The target is a DUF493 domain-containing protein from Campylobacterales.

Target sequence: MIDLSKETLALNYPCTWIYKLVCHHEKDIKEIVVDVLKTREHSVKESKTSSKGKYKSYSLELLVHNEDDRKELYKLLSDHEHIKMII

Starting nanobody sequence: QVQLQESGGGLVQAGGSLRLSCAASGSVPSDPVYTWYRQAPGKQREWVATMVDDDFILYASSVEGRFTLSRDNAKNTVYLQMNSLKPEDTAVYYCNLRQDKINYWGQGTQVTVSS

Co-folded model of the target and the binder:
Amino acid sequence: MIDLSKETLALNYPCTWIYKLVCHHEKDIKEIVVDVLKTREHSVKESKTSSKGKYKSYSLELLVHNEDDRKELYKLLSDHEHIKMII
Amino acid sequence: QVQLQESGGGLVQAGGSLRLSCAASGSVPSDPVYTWYRQAPGKQREWVATMVDDDFILYASSVEGRFTLSRDNAKNTVYLQMNSLKPEDTAVYYCNLRQDKINYWGQGTQVTVSS
């Protein structure tokens, strides 16, 4: 009757969501994030730097309004030429 | 075309260790990014560790210090050494290989940690 897997996986929107991004160290994360988010309120923090300094990881945190919003932002970030990957 | 096969899962008591393997075959790229995820019943898939390259390896805070990701390029295989295992580490562990925005997934290997 109740699908417990869906209830435990369901998000209550709007909610704060964190995207973990990996970029080459030469890329300016602030320019990348503005390119995707435009004027949306967010915070971005450097999370880790590789031992040789080639890559950096970032935590991008913002309010997502619904599932479509979260999935569309994922797609825009994932498709961005300067984002190596989203974790 | 890339195929991934995980192995090394099993039942272990808390405090124990397991080493998971992810063997890649087929047209394995020269610059793959390997990631381990895990999924417990009824929960969302959780990121565990990513090897962007030999010099950039990232761990979730819940496993950092206990898990070590490494690889053997001659065998196209990555390993997840899991030490000091806890019951909350119980999950199906999935290997992912990423190249050029394409993701390849294994079928998963079960890890069960008893108290």

All the complexes here are computer models, and every binding outcome is a prediction drawn from them rather than a measurement.

We begin with Thr50Pro in the nanobody's CDR2, numbering sequentially along each chain. It is predicted to impair binding. Threonine rests against target Met85, and proline keeps that contact and adds Ile87, while binder Phe56 loses target Lys56. The contacts don't settle the cause, but proline may fit this backbone poorly. Thr50 stays.

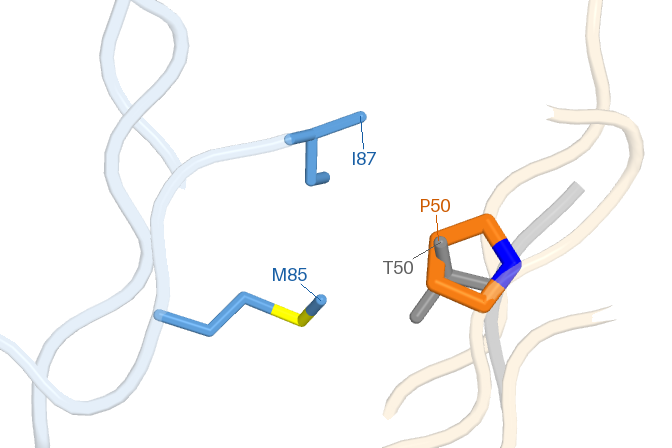
Thr50Pro beside target Met85 and Ile87, with the old side chain gray, the new one orange and target residues blue. In every panel, a dashed line is a polar contact in that particular model; only those that persist from model to model count as bonds in the text.

Asp55Ser, also in CDR2, is predicted to be tolerated, with little change in binding. Serine still lies against target Lys52, but the backbone hydrogen bonds to target Ser51 disappear, which suggests they contribute little. With nothing gained, we keep aspartate.

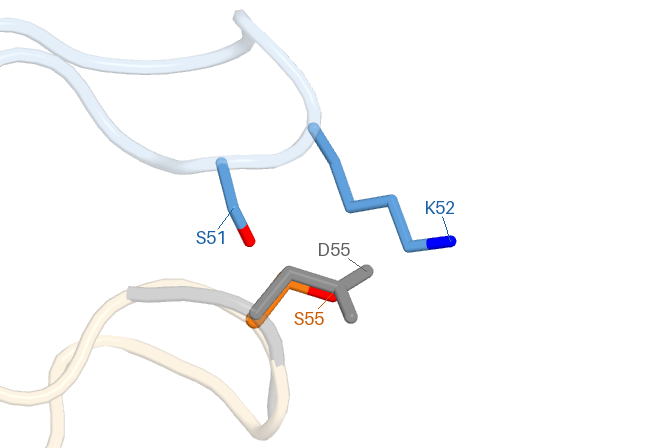
Asp55Ser near target Ser51 and Lys52.

The next round pairs CDR2 and CDR3 replacements, Asp53Pro+Arg98Ser, and computed binding goes down. Proline only grazes target Tyr55, where aspartate sat firmly, and the short serine loses arginine's contact with target Met85. Binder Asp55 also lets go of the target's Ser51 and Lys52. Either replacement could be responsible, and neither is kept.

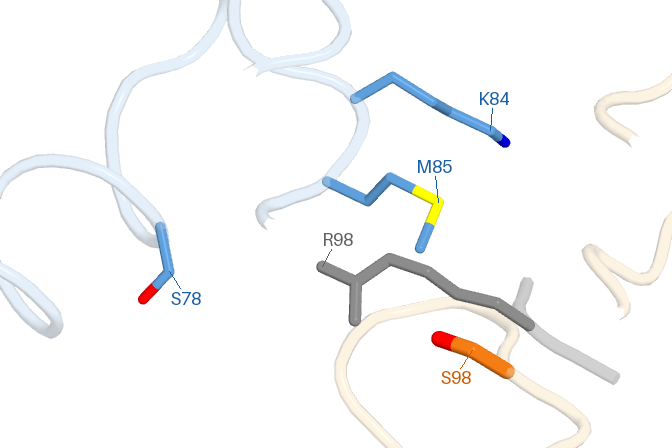
Arg98Ser with target Ser78, Lys84 and Met85.

Val52Leu+Asp53Trp enlarges neighboring CDR2 residues and is expected to reduce affinity. Leucine keeps target Val22 but trades Tyr55 for Met85, while tryptophan scarcely reaches Tyr55. The nanobody shifts, and despite a new salt bridge from its Lys101 to target Asp79, the pair may be too bulky here. We set it aside.

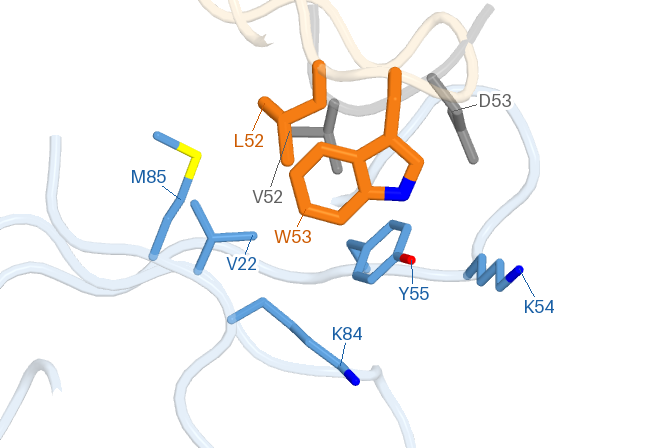
Val52Leu+Asp53Trp among target Val22, Lys54, Tyr55, Lys84 and Met85.

Further along CDR2, Leu58Phe is predicted to improve binding. Leucine touches only target Lys48, whereas phenylalanine also covers Val22, Ser57 and Ile87. Binder Asp31 gains a hydrogen bond to target Tyr55 as well. A broad, flat ring probably suits this partly hydrophobic face of the target's strands, and this becomes the best design so far.

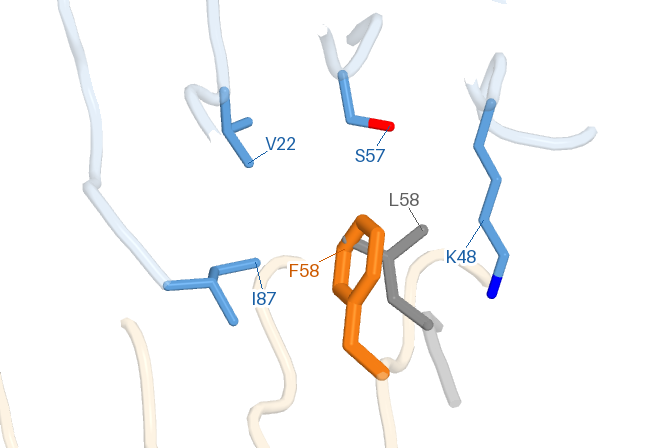
Leu58Phe with target Val22, Lys48, Ser57 and Ile87.

On that new background, computed binding goes down with Val52Ala. Valine nestles against target Val22, Tyr55 and Lys84, and alanine's lone methyl group only brushes them. The likely cost is an underfilled hydrophobic space, so valine remains.

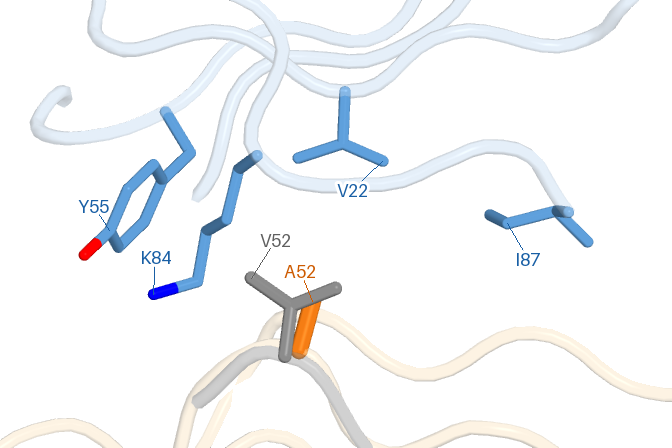
Val52Ala with target Val22, Tyr55, Lys84 and Ile87.

Asp53Glu+Phe56Trp is predicted to be severely damaging. Glutamate keeps target Tyr55, reaches Lys52 and hydrogen-bonds to Ser50. Tryptophan retains most of phenylalanine's partners but loses target Val22, and binder Val52 comes away from Val22 and Lys84 too. The new polar contact may not make up for this looser packing, though we cannot separate the replacements. Both are dropped.

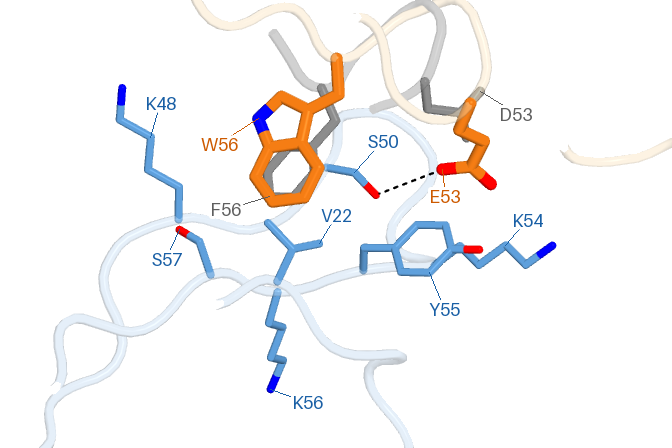
Asp53Glu+Phe56Trp among target Val22, Lys48, Ser50, Lys54, Tyr55, Lys56 and Ser57.

Phe56Thr, on its own, is expected to reduce affinity sharply. The phenylalanine ring lies across target Val22, Lys48, Thr49, Ser50, Tyr55, Lys56 and Ser57. Threonine offers only a hydrogen bond to the backbone of target Lys52, and the nanobody changes position. The ring appears to be an anchor that a small polar side chain cannot replace, and it stays.

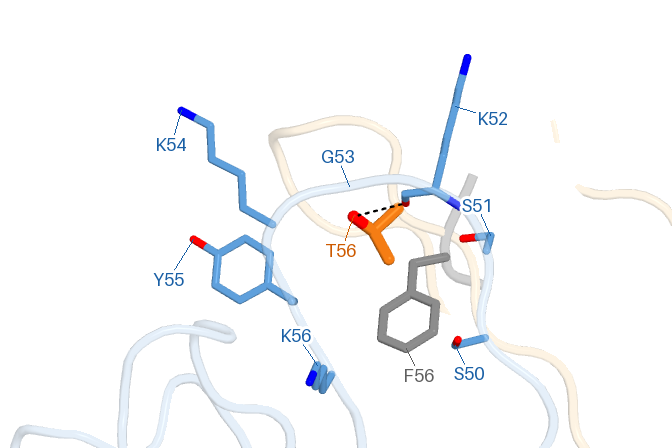
Phe56Thr beside the target stretch from Ser50 to Lys56.

We return to binder position 58 with Phe58Ile, and computed binding goes down steeply. Isoleucine holds on to target Lys48 but gives up Val22, Ser57 and Ile87. Being hydrophobic is apparently not enough without the ring's reach, so we keep phenylalanine.

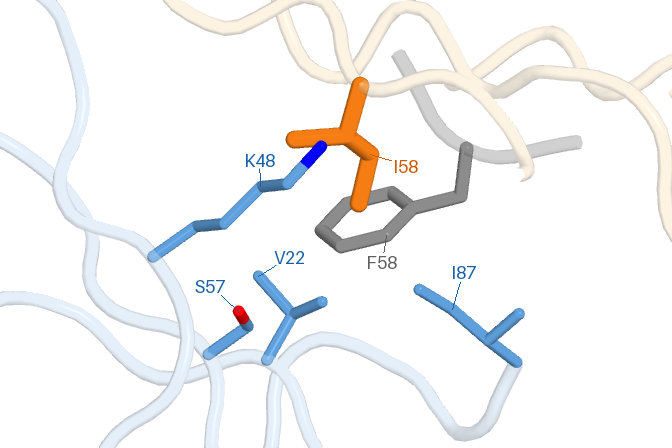
Phe58Ile with target Val22, Lys48, Ser57 and Ile87.

Asp53Ser is predicted to be advantageous. Serine leans on target Tyr55 just as aspartate does, and nearby contacts are actually lost, including those from binder Ile57 and Phe58 to target Lys48. The contacts therefore don't explain the gain, although a small neutral residue may be easier to accommodate beside an aromatic ring. Ser53 joins Phe58 in the best design so far.

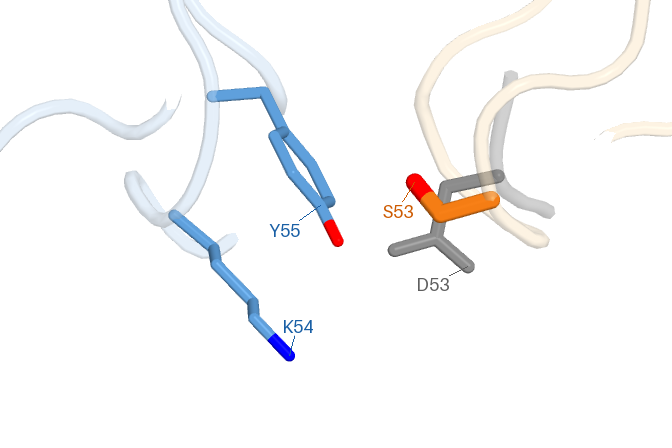
Asp53Ser next to target Lys54 and Tyr55.

The following round, Pro29Leu+Val52Ile, is expected to enhance affinity. Binder position 29, in CDR1, makes no lasting contact with either residue. Isoleucine at 52 keeps target Val22 and Tyr55 and exchanges Lys84 for Met85, while binder Phe58 loses Val22. The extra carbon may fill this hydrophobic space more snugly, but an indirect effect of Leu29 is also possible. Both are carried forward.

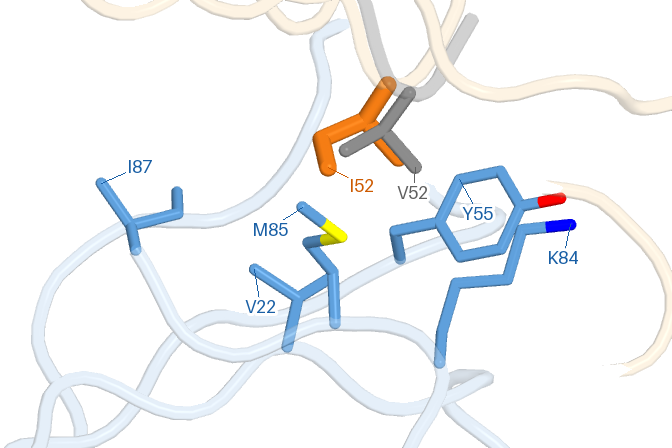
Val52Ile among target Val22, Tyr55, Lys84, Met85 and Ile87.

Ile52Val+Phe58Leu restores the starting residues at both positions and is predicted to impair binding greatly. Valine no longer reaches target Met85, and leucine leaves Ser57 and Ile87 for Lys48. Binder Ser53 also slips off target Tyr55. Thinner hydrophobic coverage is a plausible cause, though this round cannot apportion it. Neither reversal is adopted.

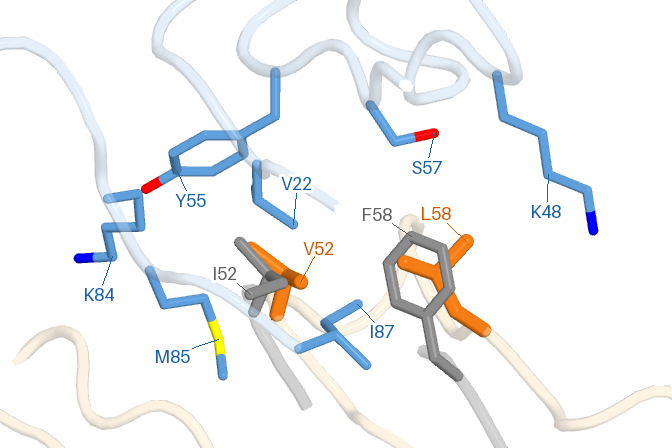
Ile52Val+Phe58Leu with target Val22, Lys48, Tyr55, Ser57, Lys84, Met85 and Ile87.

Phe58Ile, now in the presence of Leu29, Ile52 and Ser53, is predicted to be highly damaging. Isoleucine loses target Ser57 and hardly meets Ile87. The neighbors loosen too, with binder Ile52 leaving target Met85 and binder Phe56 leaving target Val22. The ring at 58 may help seat the whole CDR2 cluster, and it is retained.

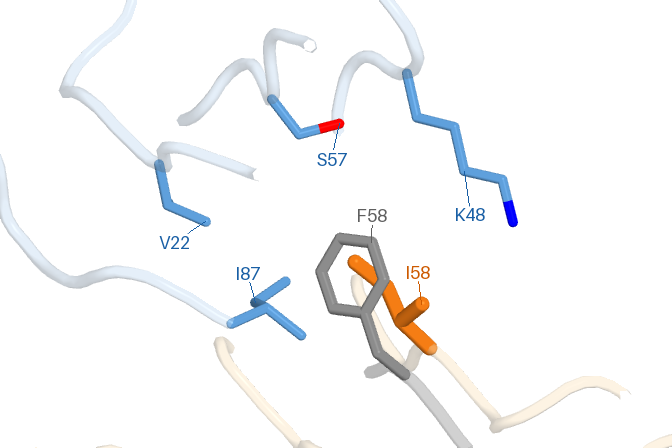
Phe58Ile on the Ile52 background, with target Val22, Lys48, Ser57 and Ile87.

With Ile52Asp+Asp55His, computed binding goes down drastically. No reliable binding arrangement emerges, so there are no new contacts to read. Before the change, isoleucine sits against target Val22, Tyr55 and Met85, and Asp55 hydrogen-bonds to target Ser51 and Lys52. A charge in that hydrophobic space is a likely problem, but histidine may contribute. We discard the pair.

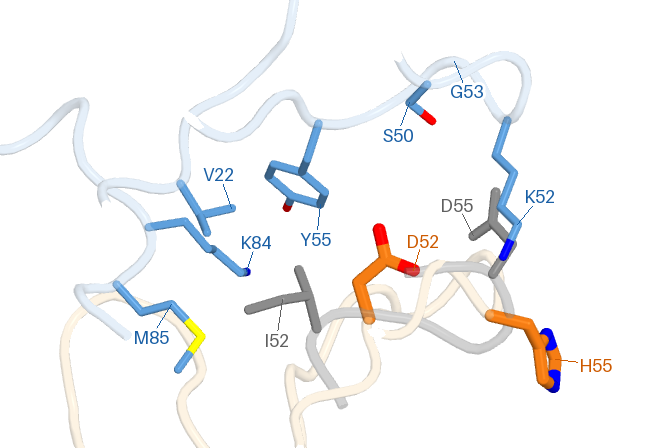
Ile52Asp+Asp55His with target Val22, Ser50, Lys52, Gly53, Tyr55, Lys84 and Met85.

Over in CDR3, Arg98Asn is predicted to be tolerated, leaving binding about where it was. Asparagine gives up arginine's hydrogen bonds to Ser78 in a target helix but maintains contact with Met85, and binder Phe58 regains target Val22. Those hydrogen bonds seem dispensable, but with no clear gain Arg98 stays.

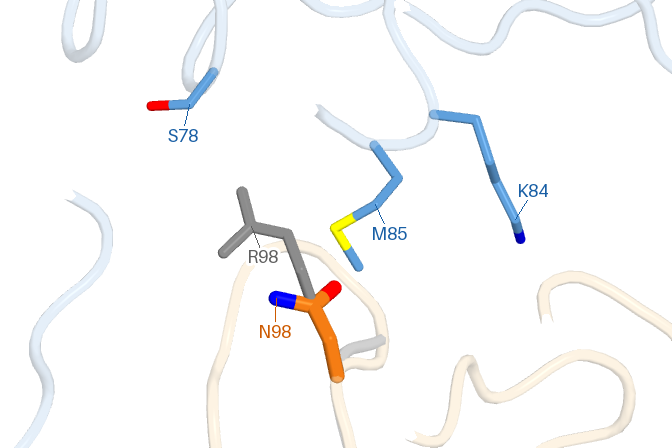
Arg98Asn near target Ser78, Lys84 and Met85.

Phe58Leu by itself is expected to reduce affinity by a wide margin. Leucine again abandons target Ser57 and Ile87 for Lys48, and binder Asp31 and Val33 lose contacts with target Lys84. Even with Ile52 in place, an aliphatic side chain seems unable to stand in for the ring. Phe58 remains.

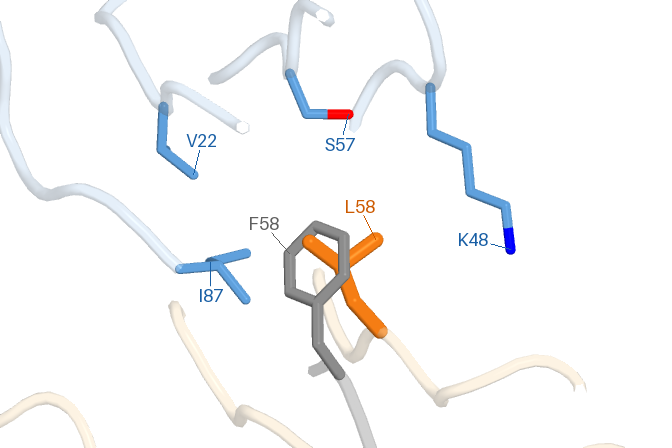
Phe58Leu with target Val22, Lys48, Ser57 and Ile87.

The best design overall carries Pro29Leu+Val52Ile+Asp53Ser+Leu58Phe. Its interface is modeled with confidence, and it is predicted to bind far better than the starting nanobody.

Final sequence: QVQLQESGGGLVQAGGSLRLSCAASGSVLSDPVYTWYRQAPGKQREWVATMISDDFIFYASSVEGRFTLSRDNAKNTVYLQMNSLKPEDTAVYYCNLRQDKINYWGQGTQVTVSS

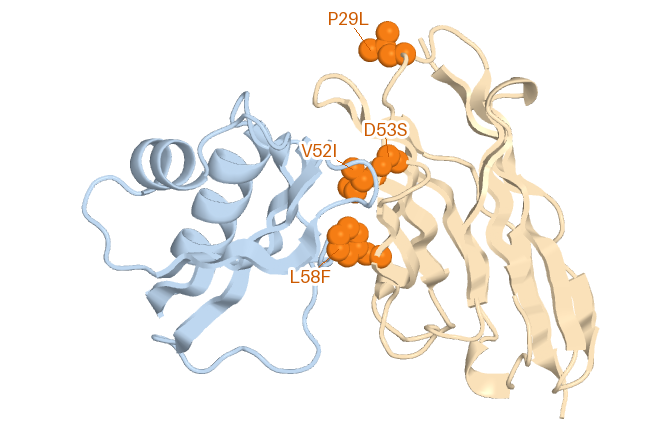
The whole final complex, with the target pale blue, the binder pale orange and side chains that differ from the start as orange spheres.

So what does this target want? The predictions favor a hydrophobic CDR2 cluster over the target's Val22, Tyr55, Ser57, Met85 and Ile87. They favor phenylalanine at binder positions 56 and 58, a branched hydrophobic residue at 52, with isoleucine doing best in company with Leu29, and a small neutral serine at 53. Around that cluster, binder Asp31 forms a salt bridge with target Lys84, Val33 meets Met85, Trp47 meets Ile87 and Lys101 hydrogen-bonds to the backbone around His80, though none of these is tested by replacement. The polar positions 55 and 98 appear more forgiving, accepting serine and asparagine respectively.

The predictions argue against leucine or isoleucine at 58, threonine at 56, alanine at 52 and proline at 50. Tryptophan at 53 or 56 and a charge at 52 also look risky, though each appears only in a paired replacement. On this surface, the models favor well-fitted nonpolar side chains over additional polar contacts.